Substitutions in a minibinder against a bacterial thioesterase

The target is a bacterial acyl-CoA thioesterase of the YbgC/FadM family.

Target sequence: MDVRIYYEDTDAAGVVYHASYLKFFERARTEYFRERGLGVAELATAGFVFPVIRMEIDFKASALHDDLLSIVTRPERVGGASFIVRQQAVRPSDGRVLAEAVVTLACISPERRARRLPDEVRRVLEEGAVQGQ

Starting binder sequence: GEDEELKEQLKRIRALLSAALRNGYERLRIIFDYDDGGSEPYSIEFEVRLKDGERKKEKFEFKNRDDFDEALNVLSFFRS

This is the structural model for those sequences.
């Protein structure tokens, strides 16, 4: 998923806010599922929501206004009722990794009770895991 | 009171971030814990390595989601 940095994403000096990466990563997770036939809204209607329960972010280098970033999402581990994805914000112009995240998501009902991953979700995540791609 | 505790936590977070930006860092890692079913929900931990070699590790625990969200706002710099 490509993201152009606009002034709304930056501080007064044109440097991307640290929290802007959280938004970029969330959008990229949503699009990762969409590209593989899974609508997050449709899953929620079916009784499955996937809140983040833990996120570890390393900020490695700054991005500037008008930079183009590529947000890469890669499933890392698939549990019964949770999963872990690794995400990177990369600047293609110089190949630099600007931020990297390890994100743990739980599968729950709208009433916030734990649920097993639906088979179609588990299959998509397993296919995308480190050994599978 | 309790509002004073949150204000002090937010002040410390701002000071930590301000120092990291002013002095430069080799590593800034932030760990968010949102697991409200766990024993320590709503925490933010900072791991900072400054360019001069100094290392800092500080963890902030919040009693509820509203306080946690306010701490996220400090990190966002999205205030107008």
């Amino acid at each position: 998923m490509d993201v152009r940095i606009y002034y709304e994403d930056t501080d007064a000096a044109g440097v991307v806010y640290h929290a802007s990466y959280l938004k970029f990563f969330e959008r990229a997770r949503t699009e990762y599922f969409r590209e593989r036939g899974l609508g997050v809204a449709e899953l929620a209607t079916a009784g499955f929501v996937f809140p983040v329960i833990r996120m570890e972010i390393d900020f490695k280098a700054s991005a500037l206004h008008d930079d183009l970033l590529s947000i890469v999402t890669r499933p890392e581990r698939v549990g019964g009722a949770s999963f872990i994805v690794r995400q990177q914000a990369v600047r293609p112009s110089d190949g630099r990794v600007l931020a990297e995240a390890v994100v743990t998501l739980a599968c729950i009902s709208p009433e916030r009770r734990a649920r097993r991953l639906p088979d179609e979700v588990r299959r998509v995540l397993e296919e995308g895991a480190v050994q599978g791609q | 009171g309790e509002d004073e505790e949150l204000k002090e936590q937010l002040k410390r977070i701002r000071a930590l971030l301000s120092a990291a930006l002013r002095n430069g860092y080799e590593r800034l890692r932030i760990i968010f814990d949102y697991d409200d079913g766990g024993s320590e929900p709503y925490s933010i931990e900072f791991e900072v390595r400054l360019k001069d070699g100094e290392r800092k590790k500080e963890k902030f625990e919040f009693k509820n989601r509203d306080d946690f969200d306010e701490a996220l706002n400090v990190l966002s710099f999205f205030r107008s």

All structures and binding outcomes here are computational predictions, and none has been measured.

What happens when the starting binder receives E8R and Y34A? Predicted affinity is about the same, and the start remains the running best. Binder position 8, in the first helix, has no lasting target contact with either side chain. At loop position 34, alanine gives up tyrosine's packing against target V52 and I53 but keeps the backbone hydrogen bond to I53. Elsewhere, binder Y25 gains contact with target F59, which may offset the loss, and binder R65 approaches the similarly charged target R112.

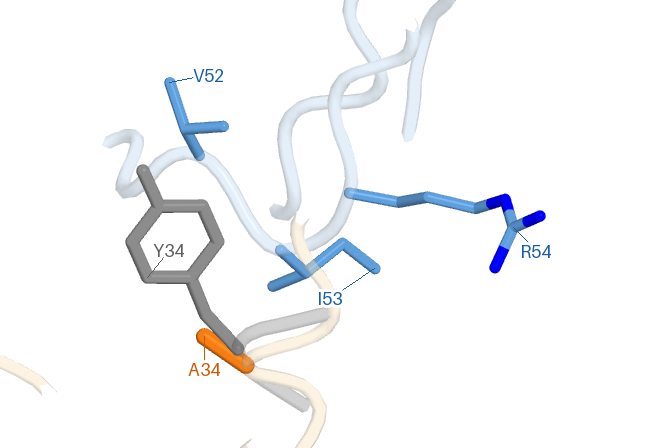
Y34A beside target V52, I53 and R54, with the old side chain gray, the new one orange and target residues blue. Dashes in these pictures mark polar contacts in a single prediction; the text goes by what most predictions agree on, which may be fewer bonds.

How does the binder fare with R27A and F78W? The modelled interface deteriorates. In the binder's first strand, A27 loses arginine's salt bridge to target D58 and only grazes target F59. In the C-terminal loop, W78 rests against target H18, whereas phenylalanine just brushed target Y17. The new packing may be too little to replace the salt bridge, though the two effects cannot be separated.

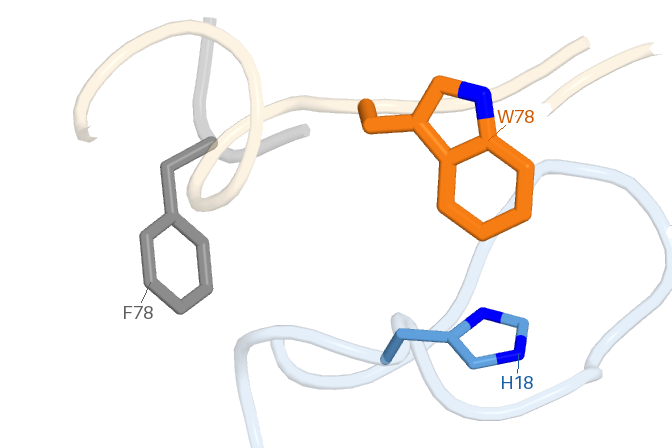
F78W near target H18, with the old binder superimposed on the new pose.

What do R29K and D35N do? They leave predicted binding essentially unchanged. At strand position 29, arginine lies against target D58, while lysine contacts target E56 and forms a salt bridge with it. Either positive side chain plausibly suits this acidic patch. Binder loop residue 35 loses only a glancing contact with target I53. Neither substitution is kept.

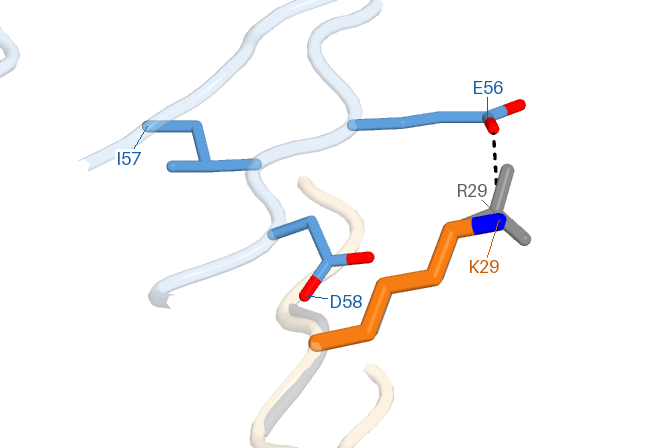
R29K with target E56, I57 and D58.

What if R29K is paired with Y34G? Predicted affinity is lower. Binder K29 again bridges to target E56. G34 retains the backbone hydrogen bond to target I53 but loses the packing against V52 and I53, and binder F32 loses contact with target I57. Since R29K was tolerated in the previous design, glycine is the likelier cause, perhaps because it makes the loop more flexible than alanine does.

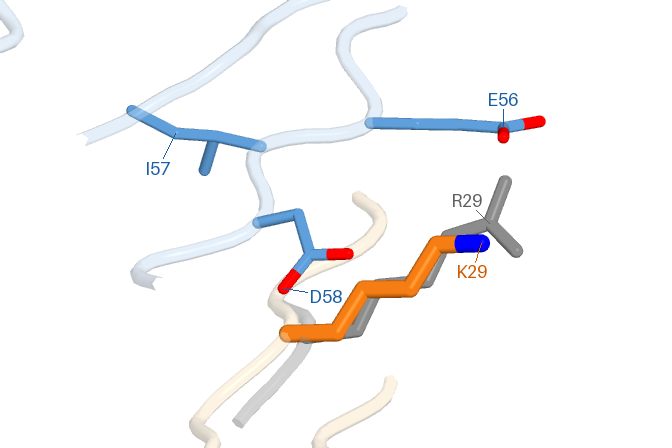
R29K alongside target E56, I57 and D58.

How do Y34W and L75V compare with the start? The modelled interface holds steady, and neither is carried forward. Binder W34 preserves tyrosine's contacts and adds a hydrogen bond to the backbone of target V52. V75, in the second helix, loses leucine's faint contacts with target H18 and A19. Binder Y25, S76 and R79 gain contacts, while F32 stops packing against target M55. Added contacts evidently need not bring a net gain.

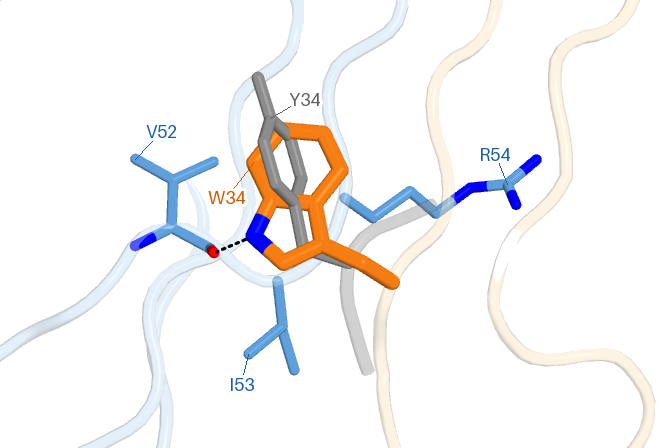
Y34W with target V52, I53 and R54.

What is the effect of L28F with D33F? The pair is predicted to impair binding. Both lie in the binder's first strand. F28 keeps leucine's packing against target H18 and F59 and its backbone hydrogen bond to F59. F33 lies against target R54 but cannot form aspartate's salt bridge, a plausible source of the decline. The bridge from binder R27 to target D58 also disappears, as does the packing of binder Y34 against target I53.

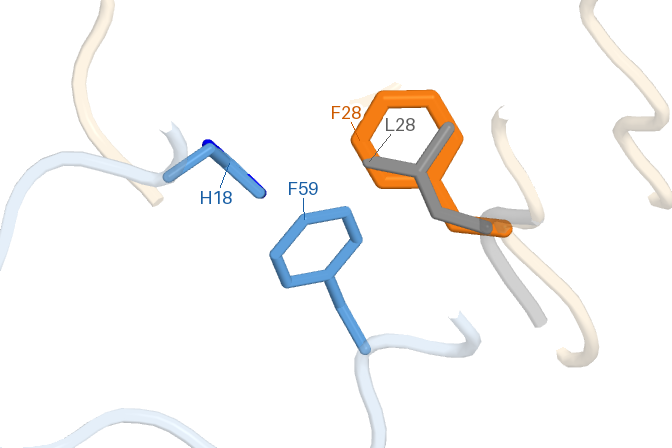
L28F beside target H18 and F59.

What follows from R27L and F32L? Predicted affinity is much higher, and this design becomes the running best. In the first strand, L27 trades the salt bridge to target D58 for packing against target H18 and F59. L32 keeps the contacts with target L22 and M55, including the backbone bond to M55, but no longer reaches I57. The binder also shifts: its L21 meets target Y17 and its L75 meets target A19, while its L28 stops packing against target F59. Leucine may suit the rings of H18 and F59 and allow a better overall fit, but neither substitution can be credited alone.

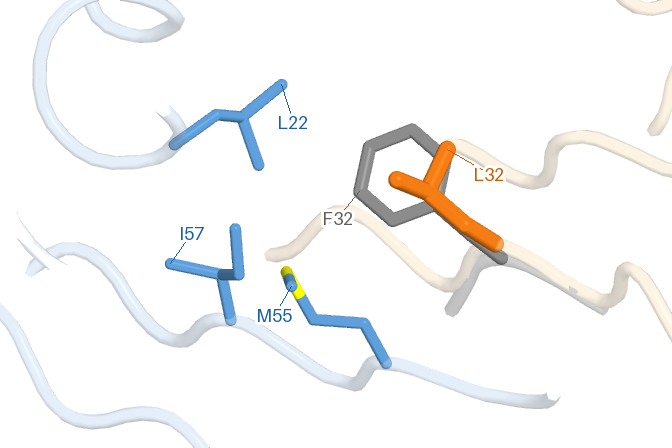
F32L with target L22, M55 and I57.

How does this new running best respond to R29P and L32Y? The modelled interface deteriorates severely. Beforehand, binder R29 forms a salt bridge with target D58, and L32 sits against target L22 and M55. Afterward, the binder cannot be placed reliably, so its contacts are unknown. Proline may distort the strand that pairs with the target, and tyrosine may push a hydroxyl into a nonpolar site.

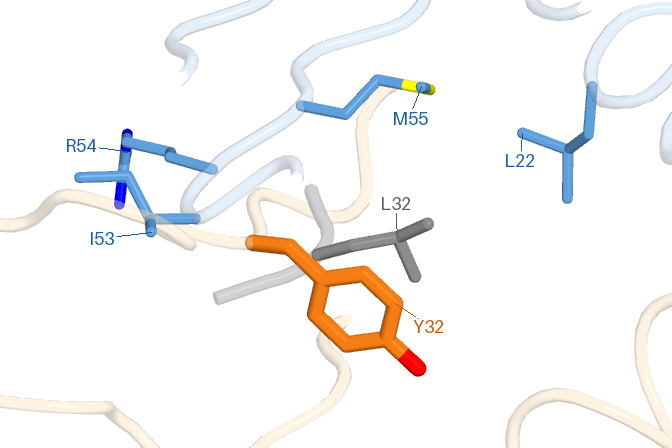
L32Y with target L22, I53, R54 and M55, the variant superimposed on the earlier design's pose.

What about L28N together with L75V? The combination is computed to be unfavorable. Binder N28 keeps the backbone hydrogen bond to target F59. The shorter V75 only skims target A19, whereas leucine nestles against both A19 and L22. L75V was tolerated earlier, when its contacts were marginal, so it may cost more in the shifted pose. Asparagine's weak preference for strands could also contribute.

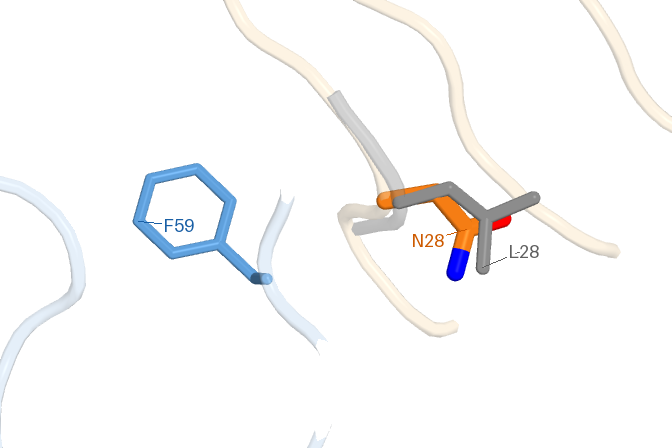
L28N next to target F59.

What do the loop substitutions D35G and D36S bring? They are predicted to improve binding, and both join R27L and F32L in the running best. Binder G35 gives up a faint contact with target I53, while S36 exchanges a salt bridge to target R112 for packing against I53. A more flexible, less charged loop may settle more easily against the target strand, though the contribution of each substitution is unresolved.

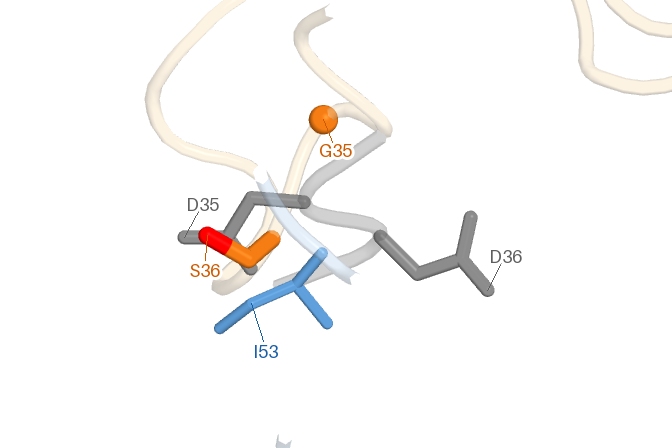
D35G and D36S near target I53, with the old binder superimposed on the new pose.

Does adding L21V and G37P change anything? Yes, predicted affinity is lower. In the binder's first helix, L21 lies against target D11 and Y17, and valine loses those contacts. Loop position 37 has no stable target contact as glycine or proline. Binder L75 also stops packing against target A19, so looser seating of the helices may explain the result.

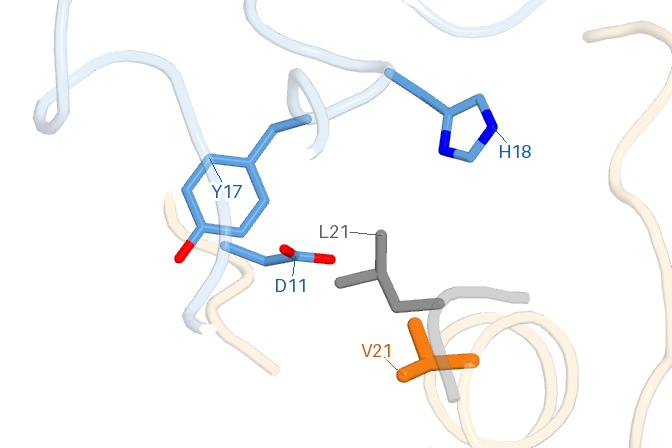
L21V with target D11, Y17 and H18.

How does a design with I30M and R79N perform? Its modelled interface deteriorates. Strand residue M30 keeps the backbone bond to target I57 and the packing against F59, and also reaches target L22. In the binder's tail, R79 hydrogen-bonds to the backbone of target E8 and lies against Y17, but asparagine scarcely reaches either. Binder S80 loses its hydrogen bond to target Y17, and L75 its packing against target A19. These losses appear to outweigh any relief from removing a positive charge near target K23.

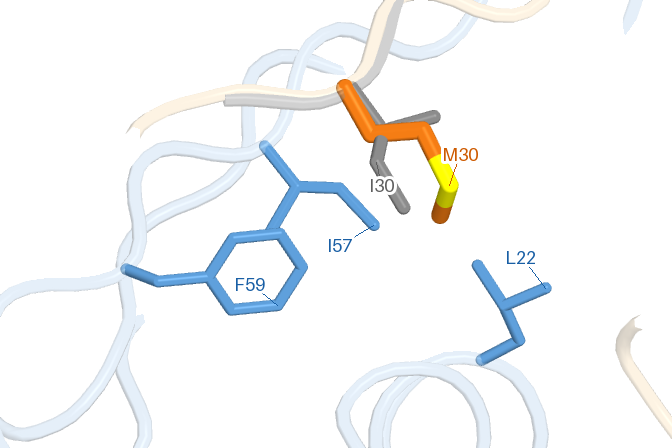
I30M with target L22, I57 and F59.

And if I30M comes with G37P? Predicted affinity stays about level, so the running best is unchanged. Binder M30 makes the same contacts as isoleucine, and P37 has no persistent target partner. Binder S36 and L75 lose their packing against target I53 and A19, respectively, without an evident penalty. This suggests that the previous two declines depend at least partly on L21V and R79N.

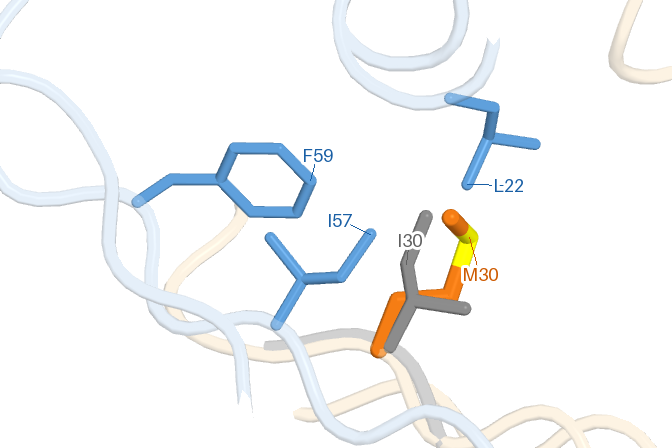
I30M beside target L22, I57 and F59.

What results from D33A and R79I? The pair is predicted to impair binding. Binder A33 loses the salt bridge to target R54. I79 finds target A19 but gives up arginine's contacts with target E8 and Y17. Once more, binder S80 loses its bond to target Y17, and L75 its packing against target A19. Either substitution could be responsible, since both remove polar interactions.

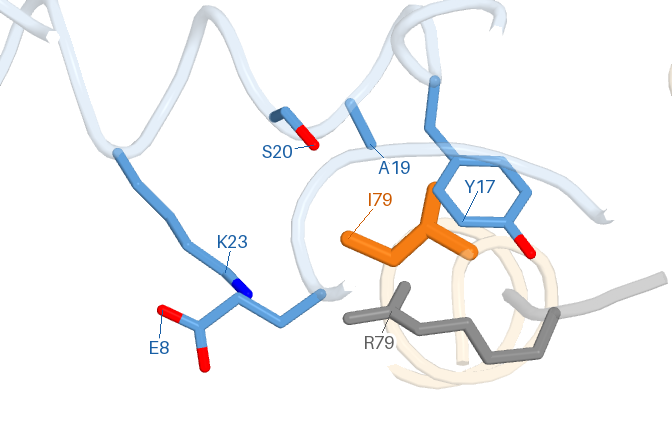
R79I among target E8, Y17, A19, S20 and K23.

What happens with D33K and F78L? Predicted affinity is much lower. Binder K33 puts a positive charge beside target R54, where aspartate formed a salt bridge. L78 replaces phenylalanine's packing against target Y17 with a hydrogen bond from its backbone, and binder S36 and L75 lose packing against target I53 and A19. Charge repulsion would explain a larger decline than in the designs with neutral residues at 33, although F78L may share the blame.

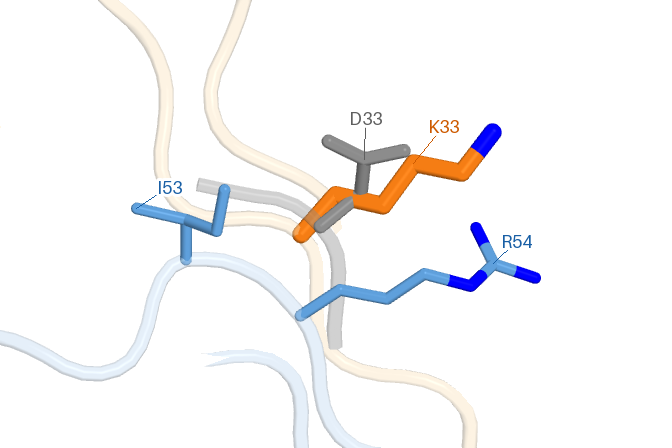
D33K beside target I53 and R54.

How does L21V fare alongside S80E? The pair is computed to be roughly neutral and is not kept. This time binder V21 retains the packing against target D11 and Y17, suggesting that valine's effect depends on the accompanying substitution. The binder's terminal residue bonds to target Y17 through its backbone, which glutamate can do as well as serine.

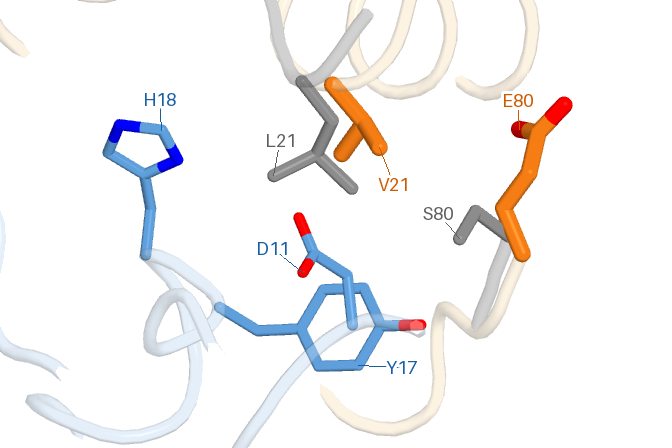
L21V and S80E with target D11, Y17 and H18.

What does combining I30M with Y34A do? The modelled interface deteriorates. Binder M30 keeps its contacts and adds target L22. A34 still touches target I53 and keeps the backbone bond, but loses tyrosine's packing against V52. That loss may matter more with the altered pose and loop. Each substitution was tolerated in another design, however, so the contacts do not fully explain the result.

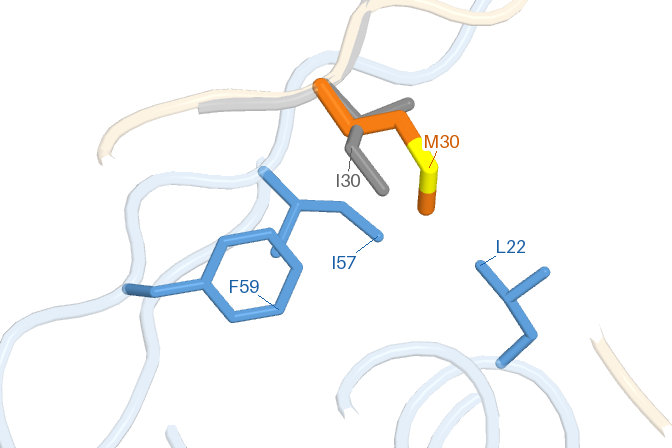
I30M near target L22, I57 and F59.

The best design overall carries R27L, F32L, D35G and D36S. Its interface is modelled with confidence, and its predicted affinity is much higher than that of the start.

Its sequence: GEDEELKEQLKRIRALLSAALRNGYELLRIILDYGSGGSEPYSIEFEVRLKDGERKKEKFEFKNRDDFDEALNVLSFFRS

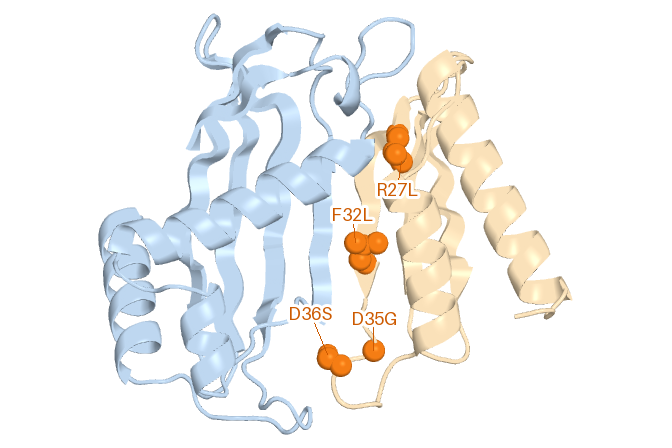
The whole final complex, with the target pale blue, the binder pale orange and side chains that differ from the start as orange spheres.

For this target, the predictions favor a binder strand paired along target I53 to F59, with backbone hydrogen bonds from binder positions 28, 30, 32 and 34. Nonpolar packing supports that pairing: leucine at 27 against target H18 and F59, isoleucine at 30 against F59, leucine at 32 against M55, and an aromatic residue at 34 against V52 and I53. The favored charges complement the target strand, with a positive residue at 29 facing target E56 and D58, and aspartate at 33 facing target R54. Not every salt bridge needs keeping, since both advances give one up and gain packing, including the move to glycine and serine at 35 and 36.

Beyond the strand, the predictions favor binder leucines at 21, against target D11 and Y17, and at 75, against target A19 and L22. They also favor keeping binder F78 and R79 beside target Y17, with the arginine reaching the backbone of target E8. They argue most strongly against a positive charge at 33 and against proline at 29 combined with tyrosine at 32, and also against neutral residues at 33, glycine at 34 and shorter, uncharged residues at 79. Because every design changes two positions at once, these individual preferences remain inferences.